Side-chain swaps in an antibody Fv against a Nif11 domain-containing protein

Target, from a Nif11 domain-containing protein of Pseudomonadota: MSVESAKAYINRMRTDEAFRHTVNEGSEDEAASWALLKEHGYEFSMTEFRQAQDEIYAENGITPL

Starting Fv: VH: EVQLVQSGAEVKKPGESLKISCKGSGYTFTSYRIGWVRQMPGKGLEWMGIIYPGDSDTRYSPSFQGQVTISADKSITTAYLQWSSLKASDTAMYYCARDRLLIFAFIAPLWGQGTLVTVSS VL: DIVMTQTPLSSPVTLGQPASISCRSSQSVVIFERIQELSWLQQRPGQPPRLLIYEASNRVSGVPDRFSGSGAGTDFTLKISRVEAEDVGVYYCMQTKHYPLTFGGGTKVEIK

Structure prediction before any mutation:
Amino acid sequence: MSVESAKAYINRMRTDEAFRHTVNEGSEDEAASWALLKEHGYEFSMTEFRQAQDEIYAENGITPL
Amino acid sequence: EVQLVQSGAEVKKPGESLKISCKGSGYTFTSYRIGWVRQMPGKGLEWMGIIYPGDSDTRYSPSFQGQVTISADKSITTAYLQWSSLKASDTAMYYCARDRLLIFAFIAPLWGQGTLVTVSS
Amino acid sequence: DIVMTQTPLSSPVTLGQPASISCRSSQSVVIFERIQELSWLQQRPGQPPRLLIYEASNRVSGVPDRFSGSGAGTDFTLKISRVEAEDVGVYYCMQTKHYPLTFGGGTKVEIK
């Protein structure tokens, strides 16, 4: 679990359209969604995700919703 | 079953307060963000704001900043939209919508049924 | 704010014929060089909005393949290849790139 794992996930979402659409179209089953991310080597908390998002968006001059 | 259930229709007078609710069920409430959308009679959609229920971080559209309060009570999996003093121009249908926290942007794949608010003098 | 402009305002269509809806944004809705932050919603009479398409062209699971989206940057199109009775309603584009989130004015699709 880490902010760095969350950044890796965000960068994968940024660059891998098929992966991004798989995650966005994922099951409403949260446990399955988190299991999918872990299967691909990503482990992070929601706090770590939001920190990673804020840092990446700031680096790119974007304010997330 | 995963759903958002909104409170019932309201008929109010100008100057009265109101708090309407959006109860999420069938999912982990703090794993999703909740947005509110206004639709005035016969008009299009307007984004009002969004809340992250886990820490109550709230973002408002500039048109609605200071006009409404968005809040959540995660212990009862419910988001709220609140006015301290209603105006006739607040007459509208209000929708809540949720989206996953793990994505870049608010997509809103699940919507509540709507709450009609009528404010008339 | 990003202004979203839809045309036409009303699209009466004969059953089984195509419909085409245009959406233009006042500025680019592209993030990270490649991601089109543009969605299409359907609102059937008396119902809440329903997400059809996100990222300009990605159809949500369960949405019929007669719905397709295209475009990039500032110019986007939703097409219904063969309009069915259940397609009656108002369609909105929505940009999700910039705070605040904004919608097009809507296009009413109806059977003539």

The site was largely helical, with loop residues at its edges. CDR-H3 placed H:L102 among target residues W34, F44, M46 and F49, and H:F104 against I10, M13, R14 and Y57. CDR-H1 met E30, CDR-H2 met R50, and the light chain covered R14, R20, N24 and parts of the stretch from I56 to the terminal L65. Binder residues carry H: or L: for the heavy or light chain, numbered sequentially along each, and target residues have no prefix.

All structures and binding outcomes here came from computational prediction, and none was measured. Each step was compared with the parent sequence, the best design up to that point.

Step 1 combined H:R98->Y and H:F104->I in CDR-H3 and was predicted to be tolerated, leaving the parent sequence in place. Tyrosine gave up the salt bridge to E28. Isoleucine still lay against I10 and M13, exchanged R14 for R20, and kept the backbone hydrogen bond to Y57. New contacts from H:L102 to L37 and H:F106 to L65 may have offset the losses.

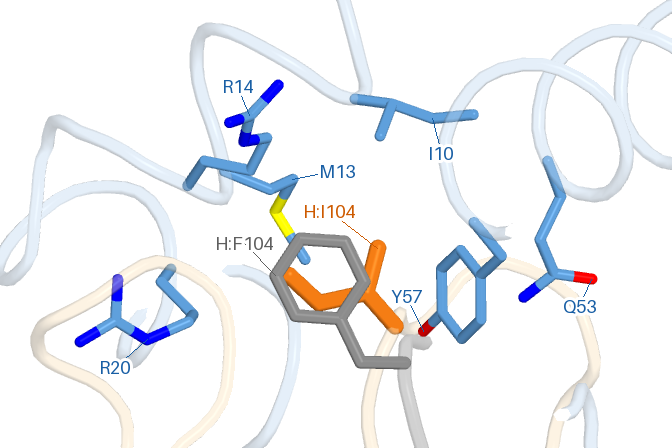
H:F104->I near I10, M13 and Y57, with the old side chain gray, the new one orange and target residues blue. In every panel, a dashed line is a polar contact in that particular model; the discussion ignores those that don't recur across predictions.

Step 2, H:R33->W in CDR-H1 with H:F104->L, was predicted to improve binding greatly. Arginine had only grazed L65, whereas tryptophan rested against it, plausibly a better partner for a nonpolar side chain. Leucine stayed on I10 and M13, and its backbone bonded to Q53 as well as Y57. The gain came despite loss of the H:R98 salt bridge, and both swaps entered the parent sequence.

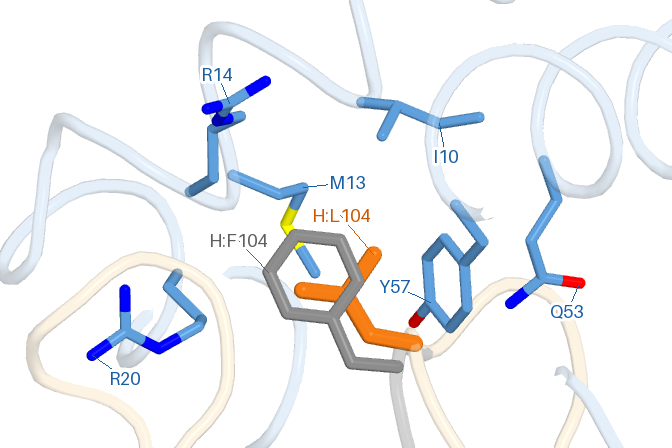
H:F104->L beside I10, M13, Q53 and Y57.

Step 3 paired the reversal H:L104->F with L:R34->T in CDR-L1. Predicted binding hardly changed, and neither was kept. Phenylalanine regained R14 and Y57 while retaining the backbone bond to Q53, and threonine lost a hydrogen bond to the T15 backbone. This hinted that the tryptophan had mattered more in step 2, although no variant isolated it.

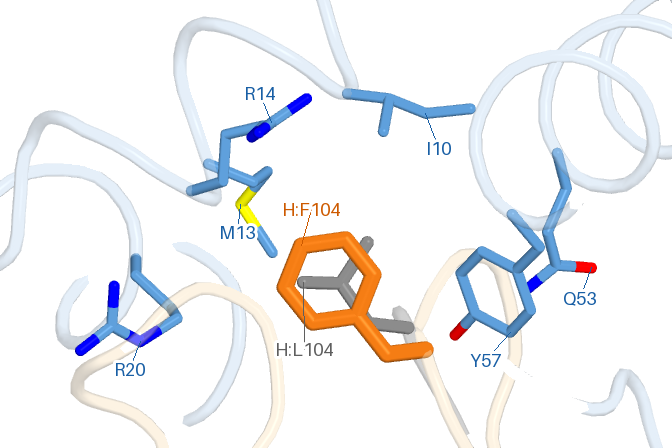
H:L104->F beside I10, M13, R14 and Y57.

In step 4, H:W33->Y and H:L102->F were predicted to be neutral together and were not adopted. Tyrosine traded contact with L65 for a hydrogen bond to R50. Phenylalanine kept the backbone bond to Y9 and stayed among W34, L37, F44 and M46, reaching S33 but leaving F49. That hydrophobic pocket apparently had room for a ring.

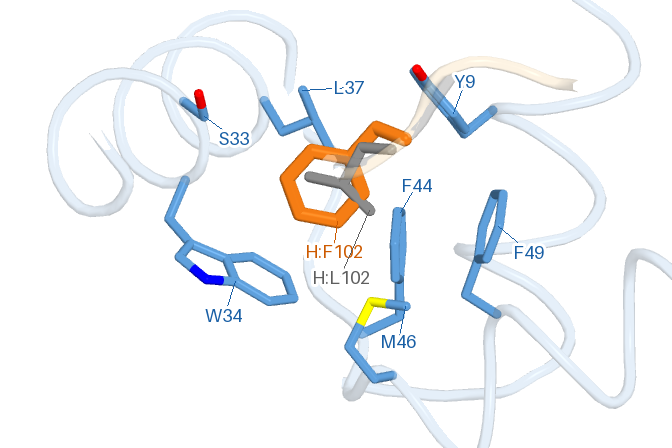
H:L102->F among Y9, W34, L37, F44, M46 and F49.

Step 5 made H:Y52->F alone in CDR-H2, which was predicted to be tolerated but did not displace the parent sequence. The ring remained against R50 and added M46, while H:L102 slipped off L37. The tyrosine hydroxyl therefore seemed dispensable.

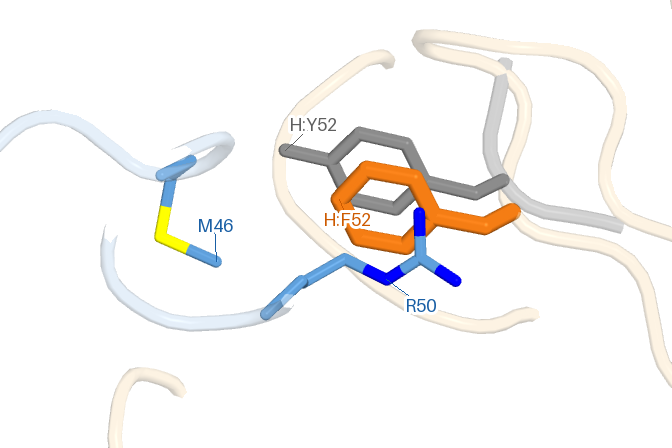
H:Y52->F next to M46 and R50.

Step 6 introduced L:I35->T in CDR-L1 and L:Y99->E in CDR-L3, a pair predicted to impair binding and set aside. Isoleucine had leaned on R20, and the smaller, polar threonine found no lasting partner. Glutamate touched T63 and L65, but the bond between its backbone and that of T63 was absent. Either loss could have contributed.

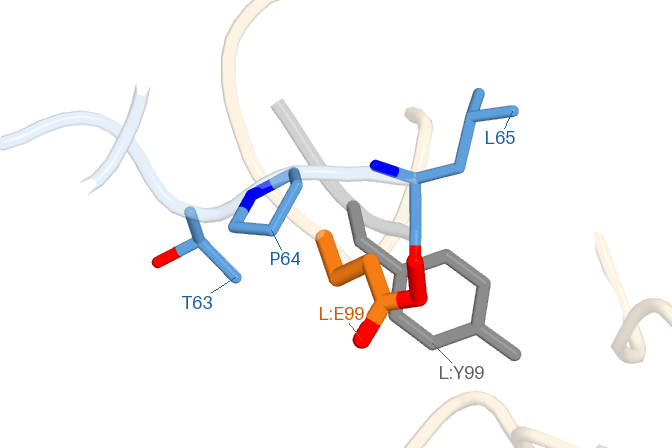
L:Y99->E alongside T63, P64 and L65.

Step 7 brought H:S31->N in CDR-H1 together with L:K97->R, L:Y99->S and L:L101->A in CDR-L3. The set was predicted to be advantageous and was carried forward. Where serine had only brushed M46, asparagine lay against it and hydrogen-bonded to E30. L:R97 and L:A101 made marginal contacts, and L:S99 kept L65 without the T63 bond. L65 exchanged H:W33 and H:I50 for H:W47 and L:T96, perhaps because the smaller side chains made room. No single swap could be credited.

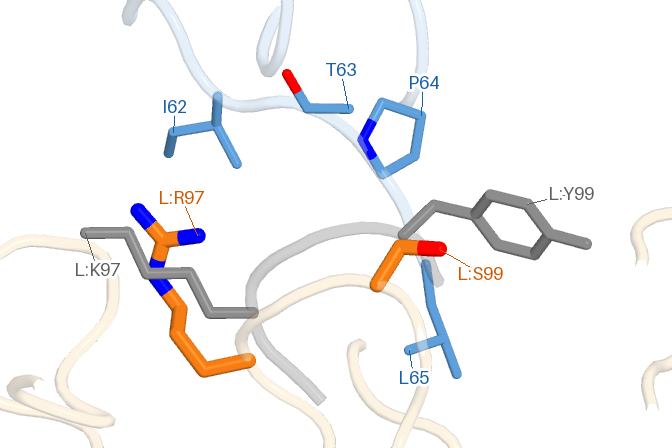
L:Y99->S and L:K97->R near I62, T63, P64 and L65.

Step 8, H:Y32->K in CDR-H1 with the framework swap L:Y54->R, was predicted to be damaging and was dropped. Lysine replaced a ring contact with a salt bridge to E30. Arginine remained on N24 without the hydrogen bond to its backbone, and H:I103 lost N24. The new charge pair apparently did not make up for the changes in packing.

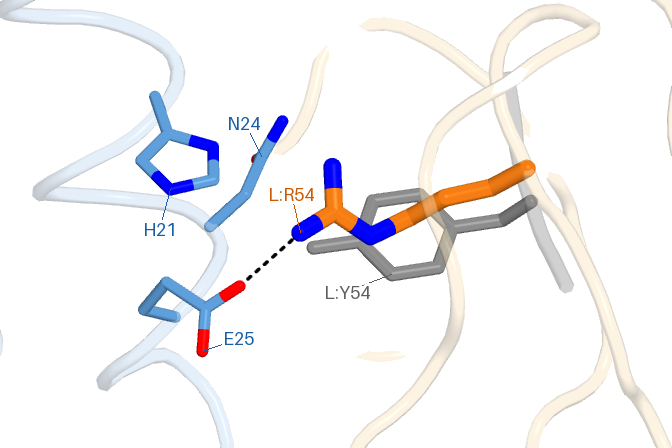
L:Y54->R near H21, N24 and E25.

Step 9 combined H:T28->K, L:F32->S, L:N58->T and L:T96->M, and was predicted to impair binding severely. None was retained. In CDR-L1, phenylalanine had spanned R14, I56, Y57, N60 and I62, whereas serine scarcely reached R14. Lysine lost the CDR-H1 threonine's hydrogen bonds to E30, methionine left L65, and the CDR-L2 swap removed a faint contact with N24. Losing the ring was a plausible major cost, though it could not be separated from the rest.

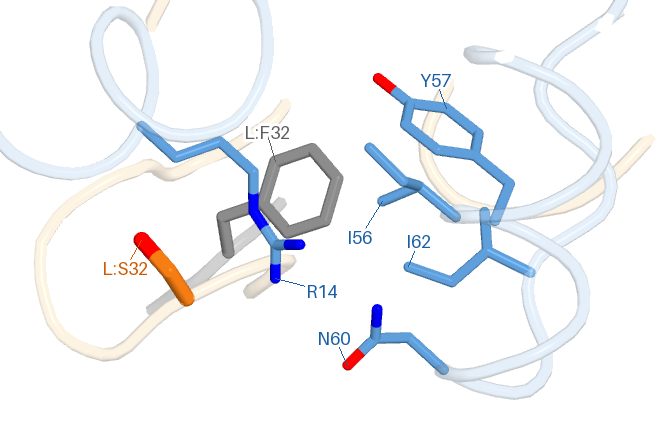
L:F32->S facing R14, I56, Y57, N60 and I62.

In step 10, H:Y27->S in CDR-H1 was predicted to impair binding, so tyrosine stayed. Neither residue did more than skim E30. However, neighboring H:T28 lost its backbone bond to E30, and H:L101 moved from M46 to S33. The ring may have supported the shape of the loop while making little contact itself.

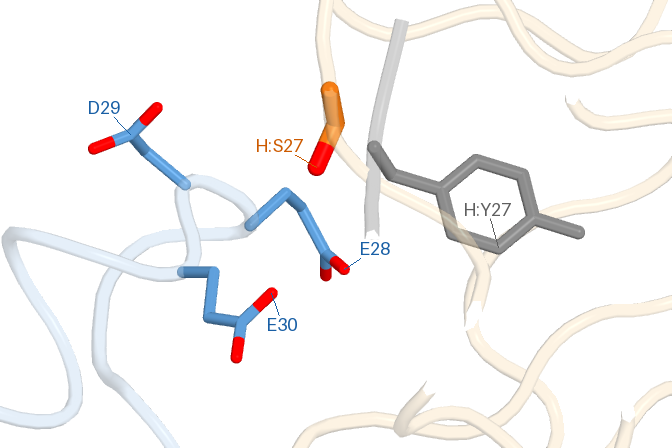
H:Y27->S near E28, D29 and E30.

Step 11 changed CDR-L1 with L:F32->T and L:I35->D. These were predicted to be highly damaging and were discarded. Threonine touched R14 and bonded to its backbone, but left I56, Y57, N60 and I62. Aspartate lost the contact with R20 and formed no salt bridge despite its opposite charge. As in steps 6 and 9, small polar residues seemed poor substitutes for this loop's hydrophobic ones.

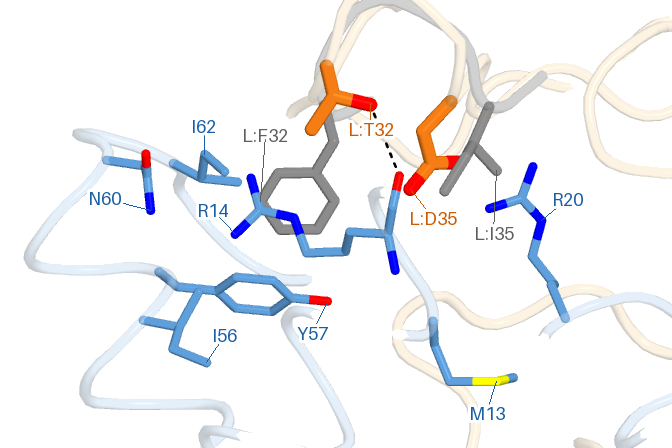
L:F32->T and L:I35->D near R14, R20, I56, Y57 and I62.

Step 12 made H:T28->R, H:D55->Y, H:L101->Y and L:I31->Y, which were predicted to impair binding greatly and were not kept. In the parent sequence, H:T28 bonded to E30, H:D55 formed a salt bridge with R50, H:L101 sat against E30, W34 and M46, and L:I31 met I62. The variant could not be placed reliably on the target, so its contacts offered no explanation.

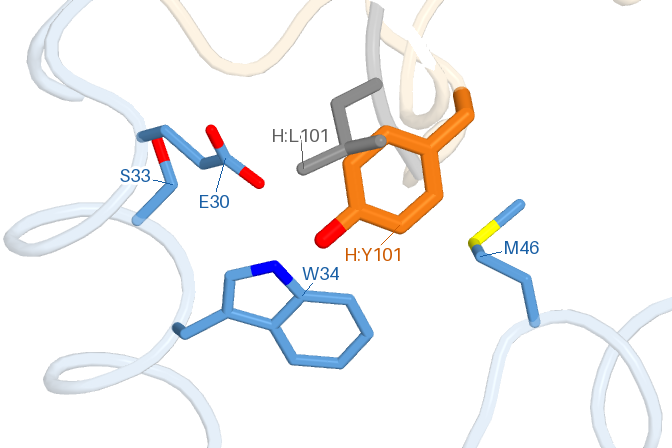
H:L101->Y shown with E30, S33, W34 and M46.

Step 13, H:P109->G in CDR-H3, was predicted to make little difference, and the parent sequence stood. Proline had just reached E28, and glycine made no stable contact. H:L104 gained R14 but lost its bond to Q53, while H:F106 replaced H:W47 on L65. These shifts may have roughly cancelled.

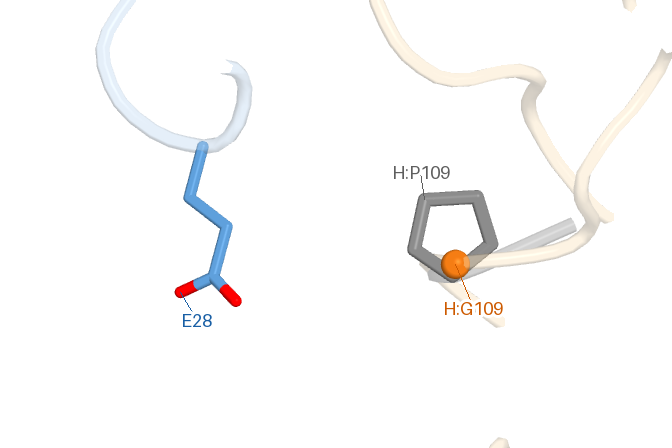
H:P109->G near E28.

Step 14 tried H:Y52->L, which was predicted to be damaging and was left out. Leucine still touched R50, so the local contacts did not explain the result. Elsewhere, H:W47 lost L65, H:L101 lost M46 and H:L104 lost its Q53 bond. Given the tolerance of phenylalanine in step 5, a flat ring may have suited the arginine better than a branched chain.

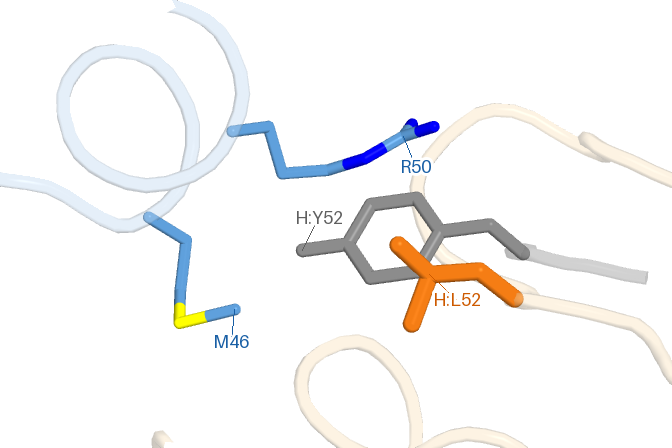
H:Y52->L next to M46 and R50.

In step 15, the framework swap L:Y54->F was predicted to improve binding and joined the parent sequence. The ring stayed against N24, and removing the hydroxyl removed the bond to that residue's backbone. No new contact accounted for the gain. Possibly the bond had not repaid the cost of taking the hydroxyl out of water. A preference for a nonpolar ring also fitted the arginine variant of step 8.

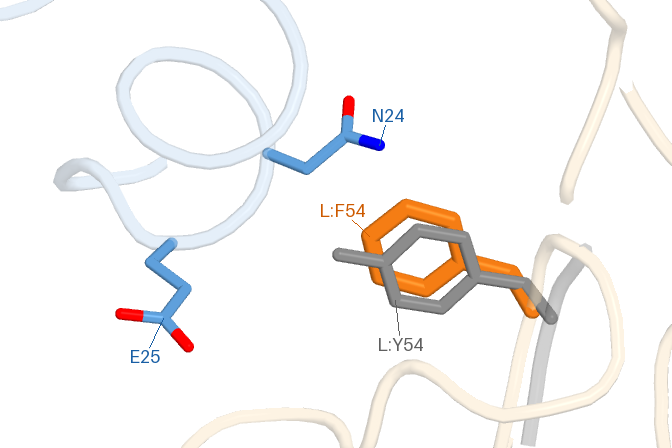
L:Y54->F beside N24 and E25.

Step 16 placed L:I31->K in CDR-L1 and was predicted to be tolerated, without being adopted. Isoleucine had contacted Y57 and I62. Lysine lost I62 but both lay along Y57 and hydrogen-bonded to it, so its long carbon chain and polar tip apparently made an even trade.

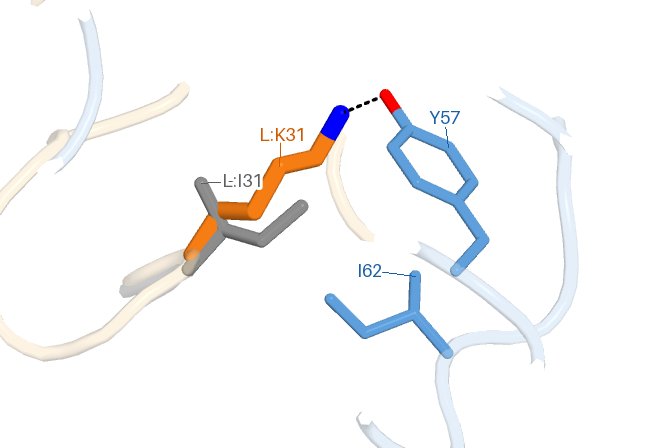
L:I31->K beside Y57 and I62.

Step 17 joined H:N31->F to H:P109->G. The pair was predicted to be severely damaging, and the parent sequence was unchanged. Phenylalanine touched E30 and S33 but lacked asparagine's bond to E30 and its contact with M46, and H:T28 also lost its E30 bonds. Glycine gave up E28. Since glycine had been tolerated in step 13, phenylalanine was the likelier cause, although proline's contact with E28 had been fainter then.

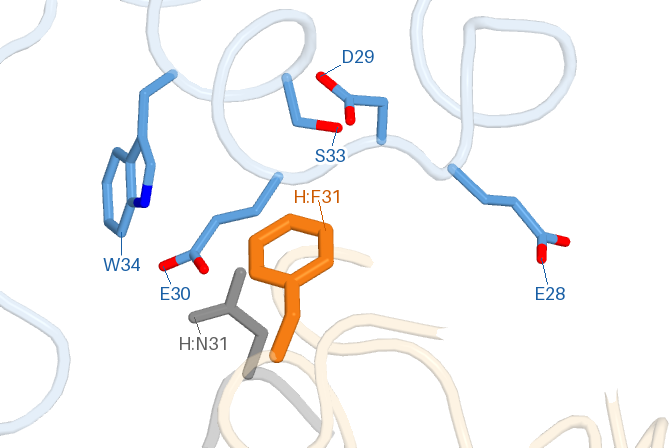
H:N31->F near E28, E30 and S33, with the old binder laid onto the new pose.

Step 18, L:I35->L with L:E37->A in CDR-L1, was predicted to impair binding and was not carried forward. Leucine only grazed R20, where isoleucine had made full contact. Alanine lost a marginal contact with Y57, and nearby L:I31 came away from Y57 and I62. Shape may have mattered at L:I35 as well as hydrophobicity, but the alanine could also have unsettled the loop.

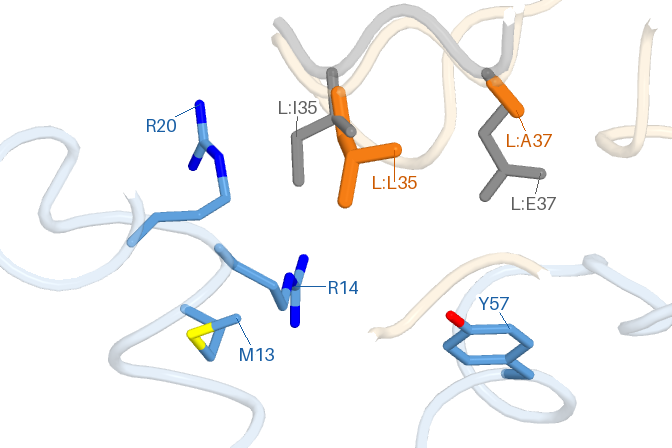
L:I35->L and L:E37->A near M13, R14, R20 and Y57.

The best design overall came from step 15 and carried H:S31->N, H:R33->W, H:F104->L, L:Y54->F, L:K97->R, L:Y99->S and L:L101->A. It was predicted to bind far better than the start, with a confidently modelled interface in which H:W33 now rested against R50.

Final Fv: VH: EVQLVQSGAEVKKPGESLKISCKGSGYTFTNYWIGWVRQMPGKGLEWMGIIYPGDSDTRYSPSFQGQVTISADKSITTAYLQWSSLKASDTAMYYCARDRLLILAFIAPLWGQGTLVTVSS VL: DIVMTQTPLSSPVTLGQPASISCRSSQSVVIFERIQELSWLQQRPGQPPRLLIFEASNRVSGVPDRFSGSGAGTDFTLKISRVEAEDVGVYYCMQTRHSPATFGGGTKVEIK

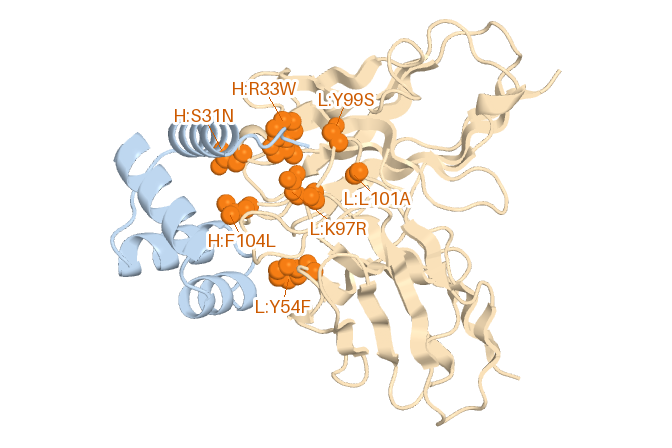
The whole final complex, with the target pale blue, the binder pale orange and side chains that differ from the start as orange spheres.

Overall, the predictions favored hydrophobic CDR-H3 side chains against the target's helices. Leucine or phenylalanine served at H:102, among W34, L37 and F44, and leucine, isoleucine or phenylalanine at H:104, on I10 and M13, with backbone hydrogen bonds at both positions. In the light chain they favored phenylalanine at L:54 against N24. On evidence from combined swaps, they also favored a large ring at L:32 between R14 and Y57, isoleucine at L:35 on R20, an aromatic residue at H:33 and small CDR-L3 residues around L65.

At the charged parts of the site, the predictions favored neutral hydrogen-bonding residues for E30, namely H:T28 and H:N31, with H:Y27 kept beside them. R50 was best served by a ring at H:52, alongside salt bridges from H:D55 and H:D57. The predictions argued against small polar residues at L:32 and L:35, long or bulky replacements that disturbed the bonds to E30, and reliance on an opposite charge to make up for lost packing.